# Shaping an antibody against a mycobacterial monooxygenase

The target is a monooxygenase from the Mycobacterium ulcerans group, or one domain of it: MSAREQHASTTVGIVLMKSEEADGTVAYFTAECPQVRIQDRHTFYLCETEGMIRIPLAEVEEFLGKPLTMSRFLVVMSSYYGRARVEDDAFVITSEMSQLEPASS

The starting binder is an antibody Fv: VH: QVQLQQSGPRLVRPSQTLSLTCAISGDSISSSGVFWSWIRQSPSRGLEWLGRTFYFITWLNDYAVSVKSRITVNPDTSRNQFTLQLNSVTPEDTALYYCARDTDLDYTDVFDYWGQGTLVTVSS VL: QSALTQPASVSGSPGQSITISCTGTSSDVKKLRGVSWYQQHPDKAPKVLLYDYSKRLSGVSSRFSGSKSGNTASLTISGLQAEDQADYHCSSYLSATTYVFGGGTKLTVL

Backbone model:
């Protein structure tokens, strides 16, 4: 990781390749997570916020209109930054290890 | 052809840690789009999914609510295998333990390859 | 209590057809989502037969078929053969857990 990336250690983000799964996820963010900033970059969405992004797949399904598995969801996520985990059928990204030591950015 | 070969102790005392290993041949533990699970079977509970590990940019885990406070599933990429550790076992953890590969087929998670099974008895 | 209910046992004679049901029975499973069926012979690991209710894995006999009606998925085995004697498990998934299995059905071929 370059030194420039360290100054944004409290920011978390994901990259979603354009797809119906990505559209459903963005609709979920728009409706339920107003703190998530969404940029439409032609072939993908960049979604960012401070601290945490939580993506409960059952809620994304409501916007997608069909079932969504973790395997299927991860196919459209080309990258993320932050520390990822899965819990309760949700994909969760939090600030990296430096979240245990408050970011000084 | 994918094959999963299990190993580990078959008798564990209460309060100890149950540890099992699953060796993979015919596939890579790091293959995209596949997940590596542990499932157990007992007369009282039938088949019960416990948790999984998988690679997506980094190694991630997903655990069943019933065991998430006690379970760890770890990959070992150098040996192409993964392990189950279940802490603080009781006699209710006595079961036939399987490892399995899971994958998504047309929006459905499927366990398409299974290990041979290891009967683990938790008893004094 | 399993969120998926299967009959404990079913039986049939060679050549007959039998059907095994799998019904969502808890508030967490109002509708089945992606049902798979597994066959398990004694002392063997389960083997997947069907996924997404009715789609057969490569190499699975067309005697095995599946259907869905409301909150119930069904496995039908036609032209029953002695080697079909086994346990049969359905599975689906819930938002609170990744996977749930039915209690299993023992099929006896008479």

H: and L: mark its heavy and light chains, and unprefixed residues belong to the target. Numbering runs sequentially along each chain.

The site includes a helix carrying M70, R72 and L74, strands carrying Y80 and V86, and acidic residues such as E61 and D89. Initially, CDR-H2 lies against L74 and Y80, CDR-H3 meets T69 and R72, and CDR-L1 reaches E61. All structures and effects on binding here are computed predictions, not measurements.

## Round 1

Q: Is H:S32K/H:I57Q a favourable change?

A: Yes, it is predicted to be favourable, and it becomes the current lead.

In CDR-H2, isoleucine only rests against Y80. Glutamine keeps that contact, reaches S79 and hydrogen-bonds to the Y80 backbone, while the neighbouring H:F56 backbone also bonds to Y80. In CDR-H1, neither serine nor lysine makes steady contact. An amide suits exposed strand backbone, but the paired substitutions cannot be credited separately.

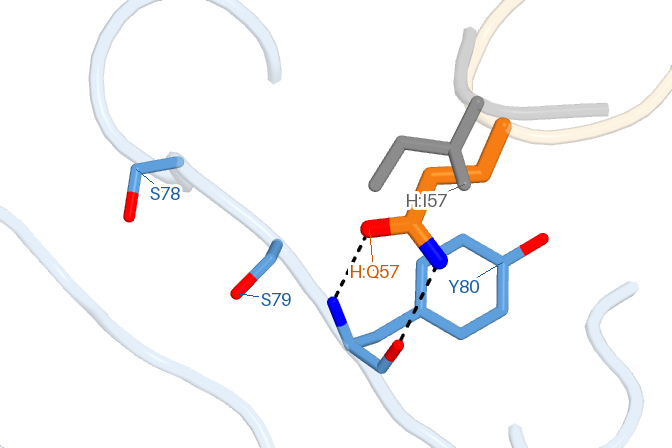
H:I57Q beside S78, S79 and Y80, with the old side chain gray, the new one orange and target residues blue. These views use one predicted model apiece and draw its polar contacts as dashes; only those that persist from model to model count as bonds in the text.

## Round 2

Q: Does H:R52S tend to improve or spoil binding?

A: It spoils predicted binding badly and is discarded.

H:R52 in CDR-H2 only grazes M70, yet with serine that contact disappears and the pose shifts. The arginine may support the surrounding loops.

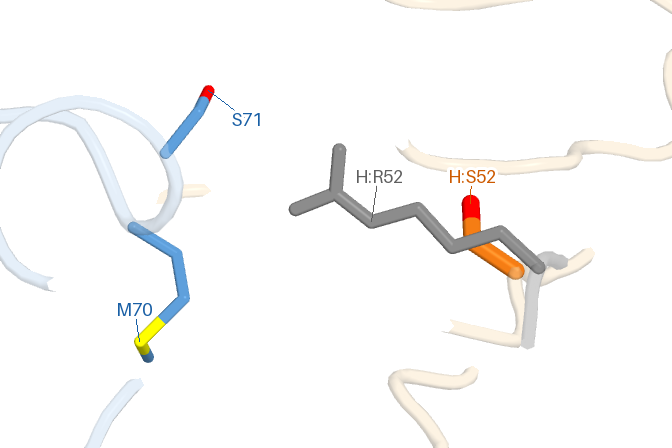
H:R52S near M70 and S71.

## Round 3

Q: Would you keep H:R52L/H:D106I or drop it?

A: Drop it; predicted binding suffers greatly.

The original residues merely brush M70 and R72, respectively. With both charges replaced by hydrophobic side chains, the antibody cannot be placed reliably, so there are no new contacts to interpret.

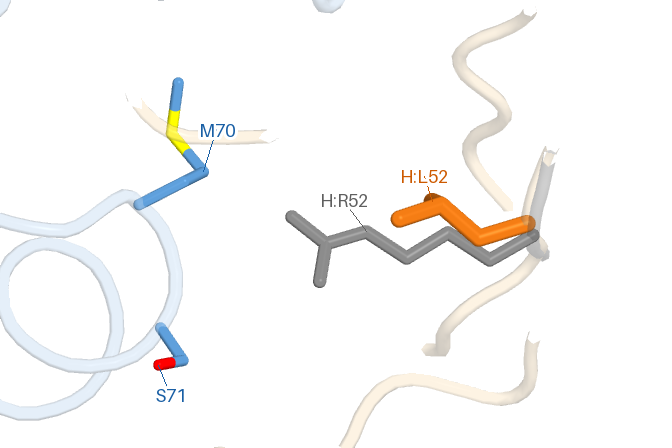
H:R52L near M70 and S71.

## Round 4

Q: What does H:R52F/H:N61R do to binding?

A: It sharply weakens modelled binding, so the current lead stays.

H:N61 has only a glancing contact with V86, and again no dependable complex emerges. Losing H:R52 is a plausible cause, since small, aliphatic and aromatic replacements all accompany large setbacks.

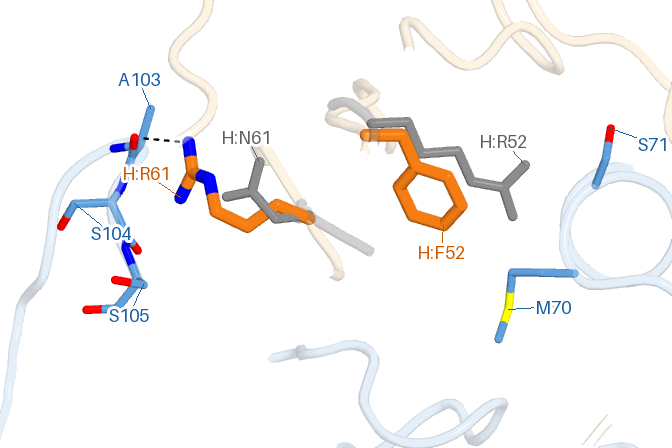
H:R52F/H:N61R with M70, S71 and A103 to S105.

## Round 5

Q: Does H:N61R alone push affinity up or down?

A: Neither direction, the prediction suggests, and it is not carried forward.

Arginine skims V86 just as asparagine does. That points to H:R52F as the likely problem in round 4.

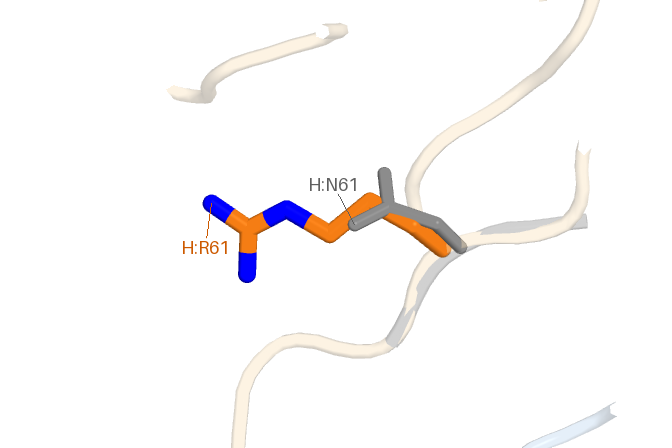
H:N61R, with no target residue close enough to draw.

## Round 6

Q: Does H:F56T/H:Y107T hold the target more tightly?

A: Seemingly not; its predicted grip loosens, and it is dropped.

H:F56 lies against L74, M77 and Y80, whereas threonine offers only a hydrogen bond to Y80. In CDR-H3, H:Y107 bonds to E21 and leans on K66 and R72, whereas threonine makes no lasting contact. Both sites probably benefit from a large ring, though their effects are mixed here.

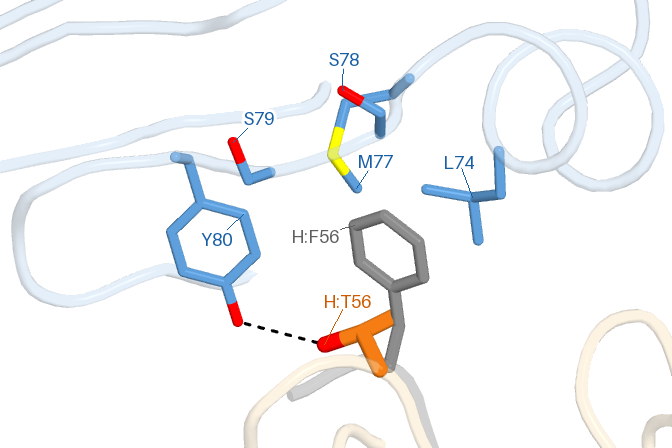
H:F56T among L74, M77 and Y80.

## Round 7

Q: Is H:F54M favourable for binding?

A: Yes, the computed effect is favourable, making this the current lead.

Both side chains sit against L74. Elsewhere, H:K32 now touches V75 and bonds to its backbone, and H:F56 reaches S78, although some light-chain packing on D89 goes. Flexible methionine may let its neighbours settle while preserving the hydrophobic contact.

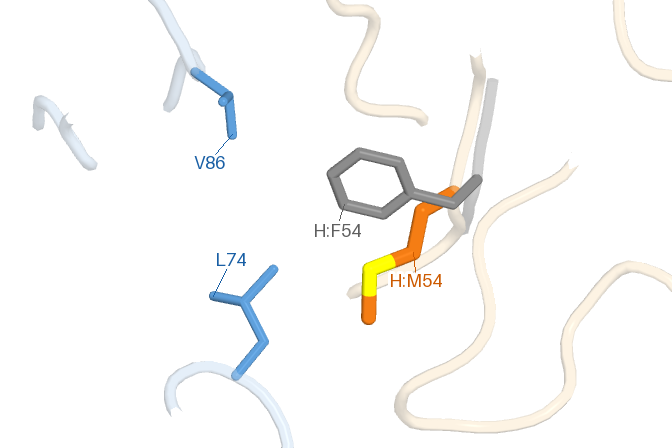
H:F54M with L74 and V86.

## Round 8

Q: Does H:N61W improve binding or spoil it?

A: It is expected to spoil it, so asparagine stays.

Tryptophan still only grazes V86, while H:L60 loses its packing there and H:K32 loses its bond to V75. The bulk seems to disturb other contacts without adding its own.

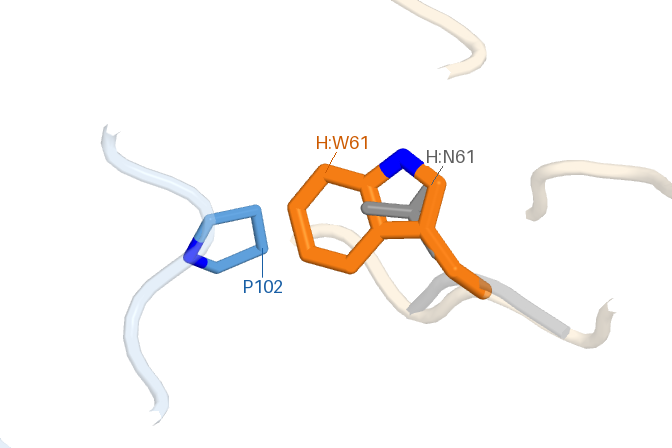
H:N61W near P102.

## Round 9

Q: Should we keep or drop H:Q57L/L:S95R?

A: Either way; predicted binding hardly shifts, and the current lead stands.

Leucine still contacts S79 and Y80 but cannot make glutamine's hydrogen bond. In CDR-L3, arginine replaces serine's hydrogen bond to E61 with a salt bridge and reaches A58. Gains and losses may cancel.

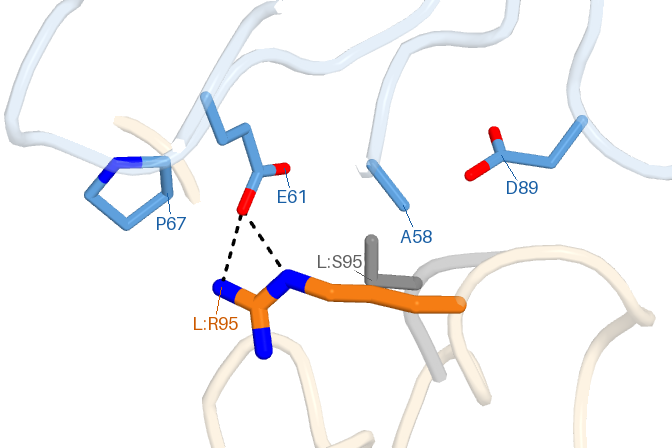
L:S95R near A58, E61, P67 and D89.

## Round 10

Q: What does H:Y107L/H:D109H do to binding?

A: It weakens predicted binding severely and is rejected.

In the current lead, H:Y107 bonds to E20 and lies along K66, P67 and R72, while H:D109 touches T69. The variant has no trustworthy pose. Removing a polar ring and a negative charge near these basic residues may be responsible.

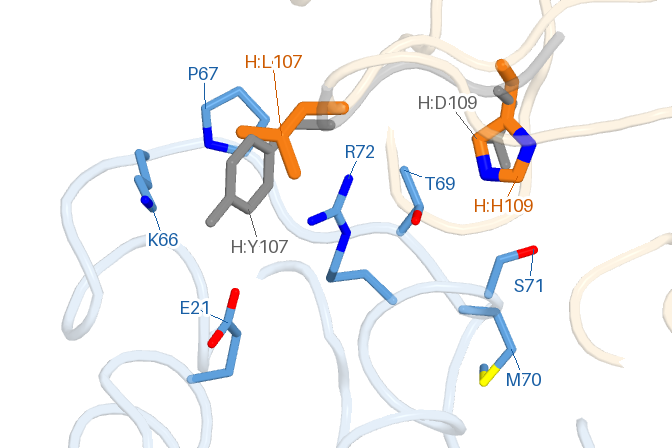
H:Y107L/H:D109H around K66, P67, T69 and R72.

## Round 11

Q: Does H:D104Q/H:Y107N move affinity up or down?

A: Far down in the prediction, so neither substitution is kept.

H:D104 hydrogen-bonds to T69 and forms a salt bridge with R72. Neutral glutamine touches S71 and R72 but makes neither bond, and asparagine at H:107 scarcely reaches R72. Polarity alone appears a poor replacement for charge and a ring.

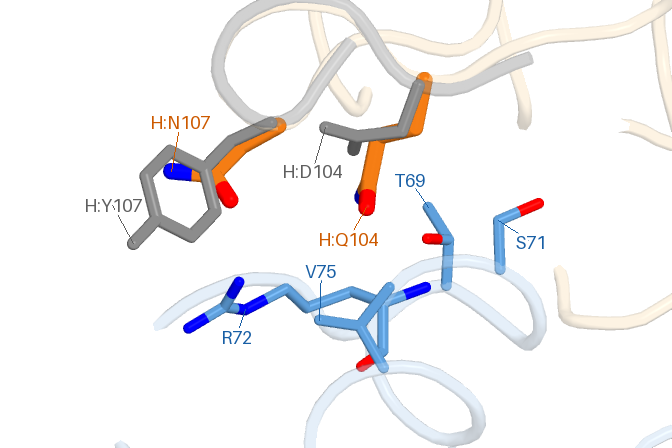
H:D104Q/H:Y107N near T69, S71 and R72, with the old binder laid onto the new pose.

## Round 12

Q: Does H:K32V give a tighter hold?

A: Seemingly not; the modelled hold loosens, so lysine stays.

Lysine bonds to the backbone of V75 and M77, whereas valine only brushes V75. Backbone carbonyls welcome a long hydrogen-bond donor, which probably explains the cost of a short, nonpolar side chain.

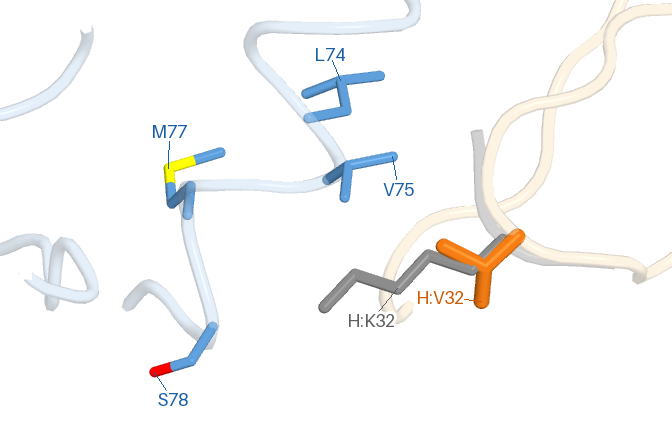
H:K32V beside L74, V75, M77 and S78.

## Round 13

Q: Is L:R33N a favourable change?

A: No, it is predicted to be strongly unfavourable and is set aside.

This CDR-L1 arginine forms salt bridges with E61 and D89 and bonds to the L68 backbone. Asparagine merely rests on P67, and CDR-H1 loses contacts too. The acidic patch seems to need both reach and positive charge.

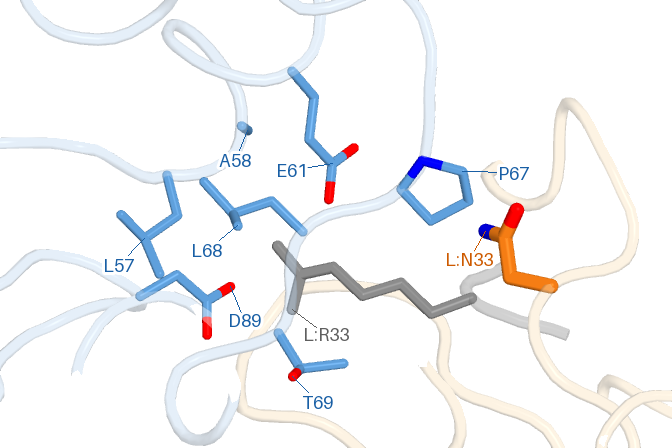
L:R33N among E61, P67, L68 and D89.

## Round 14

Q: Does H:F56L tend to help or harm binding?

A: It harms computed binding greatly, so phenylalanine stays.

Phenylalanine spans M77 through Y80. Leucine keeps its packing and backbone bond with Y80, but otherwise contacts L74 and F91, while H:F35 loses M70 and H:L60 loses V86. As with threonine, the missing flat ring may be the issue; hydrophobicity alone seems insufficient.

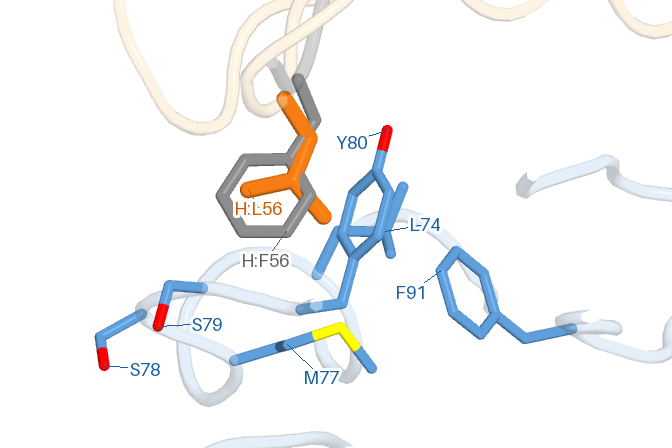
H:F56L among L74, M77 to Y80, and F91.

## Round 15

Q: Would you keep H:S31T/L:A96Y or drop it?

A: Keep it; predicted binding improves, and it becomes the current lead.

In CDR-L3, tyrosine preserves alanine's backbone bond to D89, adds packing on A58 and hydrogen-bonds to E59. Neither residue at H:31 contacts the target steadily. A hydroxyl-bearing ring suits this acidic edge, although it is not tested alone.

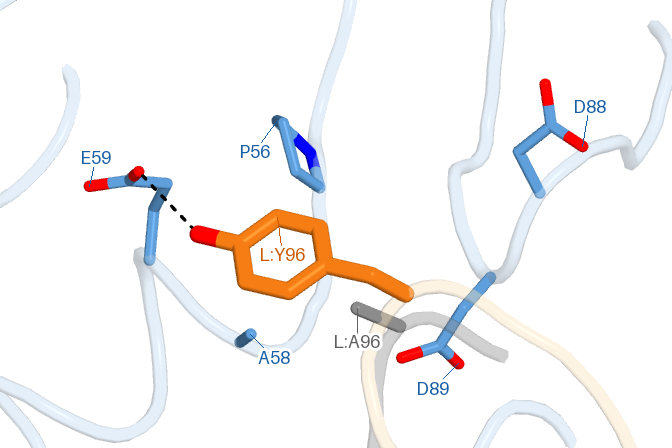
L:A96Y beside A58, E59 and D89.

## Round 16

Q: What does H:G33L/L:Y93F do to binding?

A: It greatly weakens predicted binding and is discarded.

Leucine presses on S71 and V75, but glycine's backbone bond to S71 disappears, as does H:K32's bond to M77. Either ring at L:93 touches D89. Crowding in CDR-H1 is plausible, though the lost tyrosine hydroxyl could also matter.

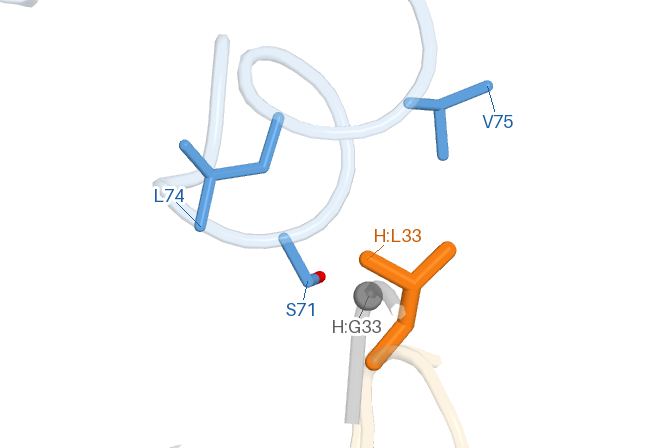
H:G33L near S71, L74 and V75.

## What this target wants

The best design carries H:S31T/H:S32K/H:F54M/H:I57Q/L:A96Y and is predicted to bind far better than the start, with a confidently modelled interface.

Its sequence is: VH: QVQLQQSGPRLVRPSQTLSLTCAISGDSISTKGVFWSWIRQSPSRGLEWLGRTMYFQTWLNDYAVSVKSRITVNPDTSRNQFTLQLNSVTPEDTALYYCARDTDLDYTDVFDYWGQGTLVTVSS VL: QSALTQPASVSGSPGQSITISCTGTSSDVKKLRGVSWYQQHPDKAPKVLLYDYSKRLSGVSSRFSGSKSGNTASLTISGLQAEDQADYHCSSYLSYTTYVFGGGTKLTVL

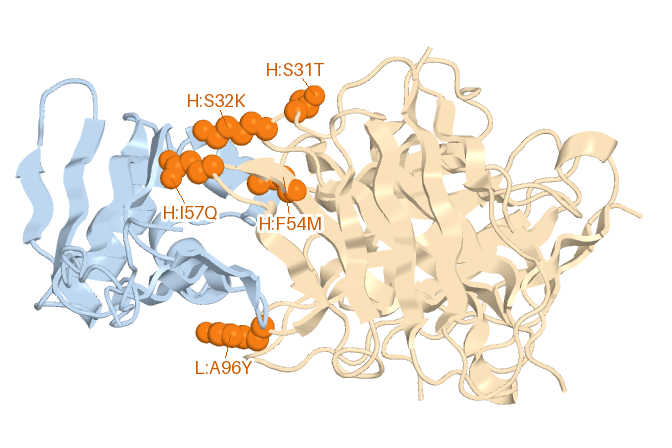
The final complex, with the target pale blue, the binder pale orange and side chains that differ from the start as orange spheres.

Along L74 to Y80, the predictions favour an aromatic ring at H:56, flexible hydrophobic methionine at H:54 and a long hydrogen-bond donor at H:32. Glutamine at H:57 adds a bond to the target backbone, though leucine is tolerated alongside L:S95R.

At the charged patches they favour complementary partners, most clearly arginine at L:33 between E61 and D89. Paired substitutions also support aspartate at H:104 against R72, tyrosine at H:107 along K66 and R72, and tyrosine at L:96 beside E59.

They argue against shrinking those anchors, placing tryptophan at H:61 and probably enlarging H:G33. They also favour keeping H:R52: it hardly touches the target, yet every variant without it fares far worse.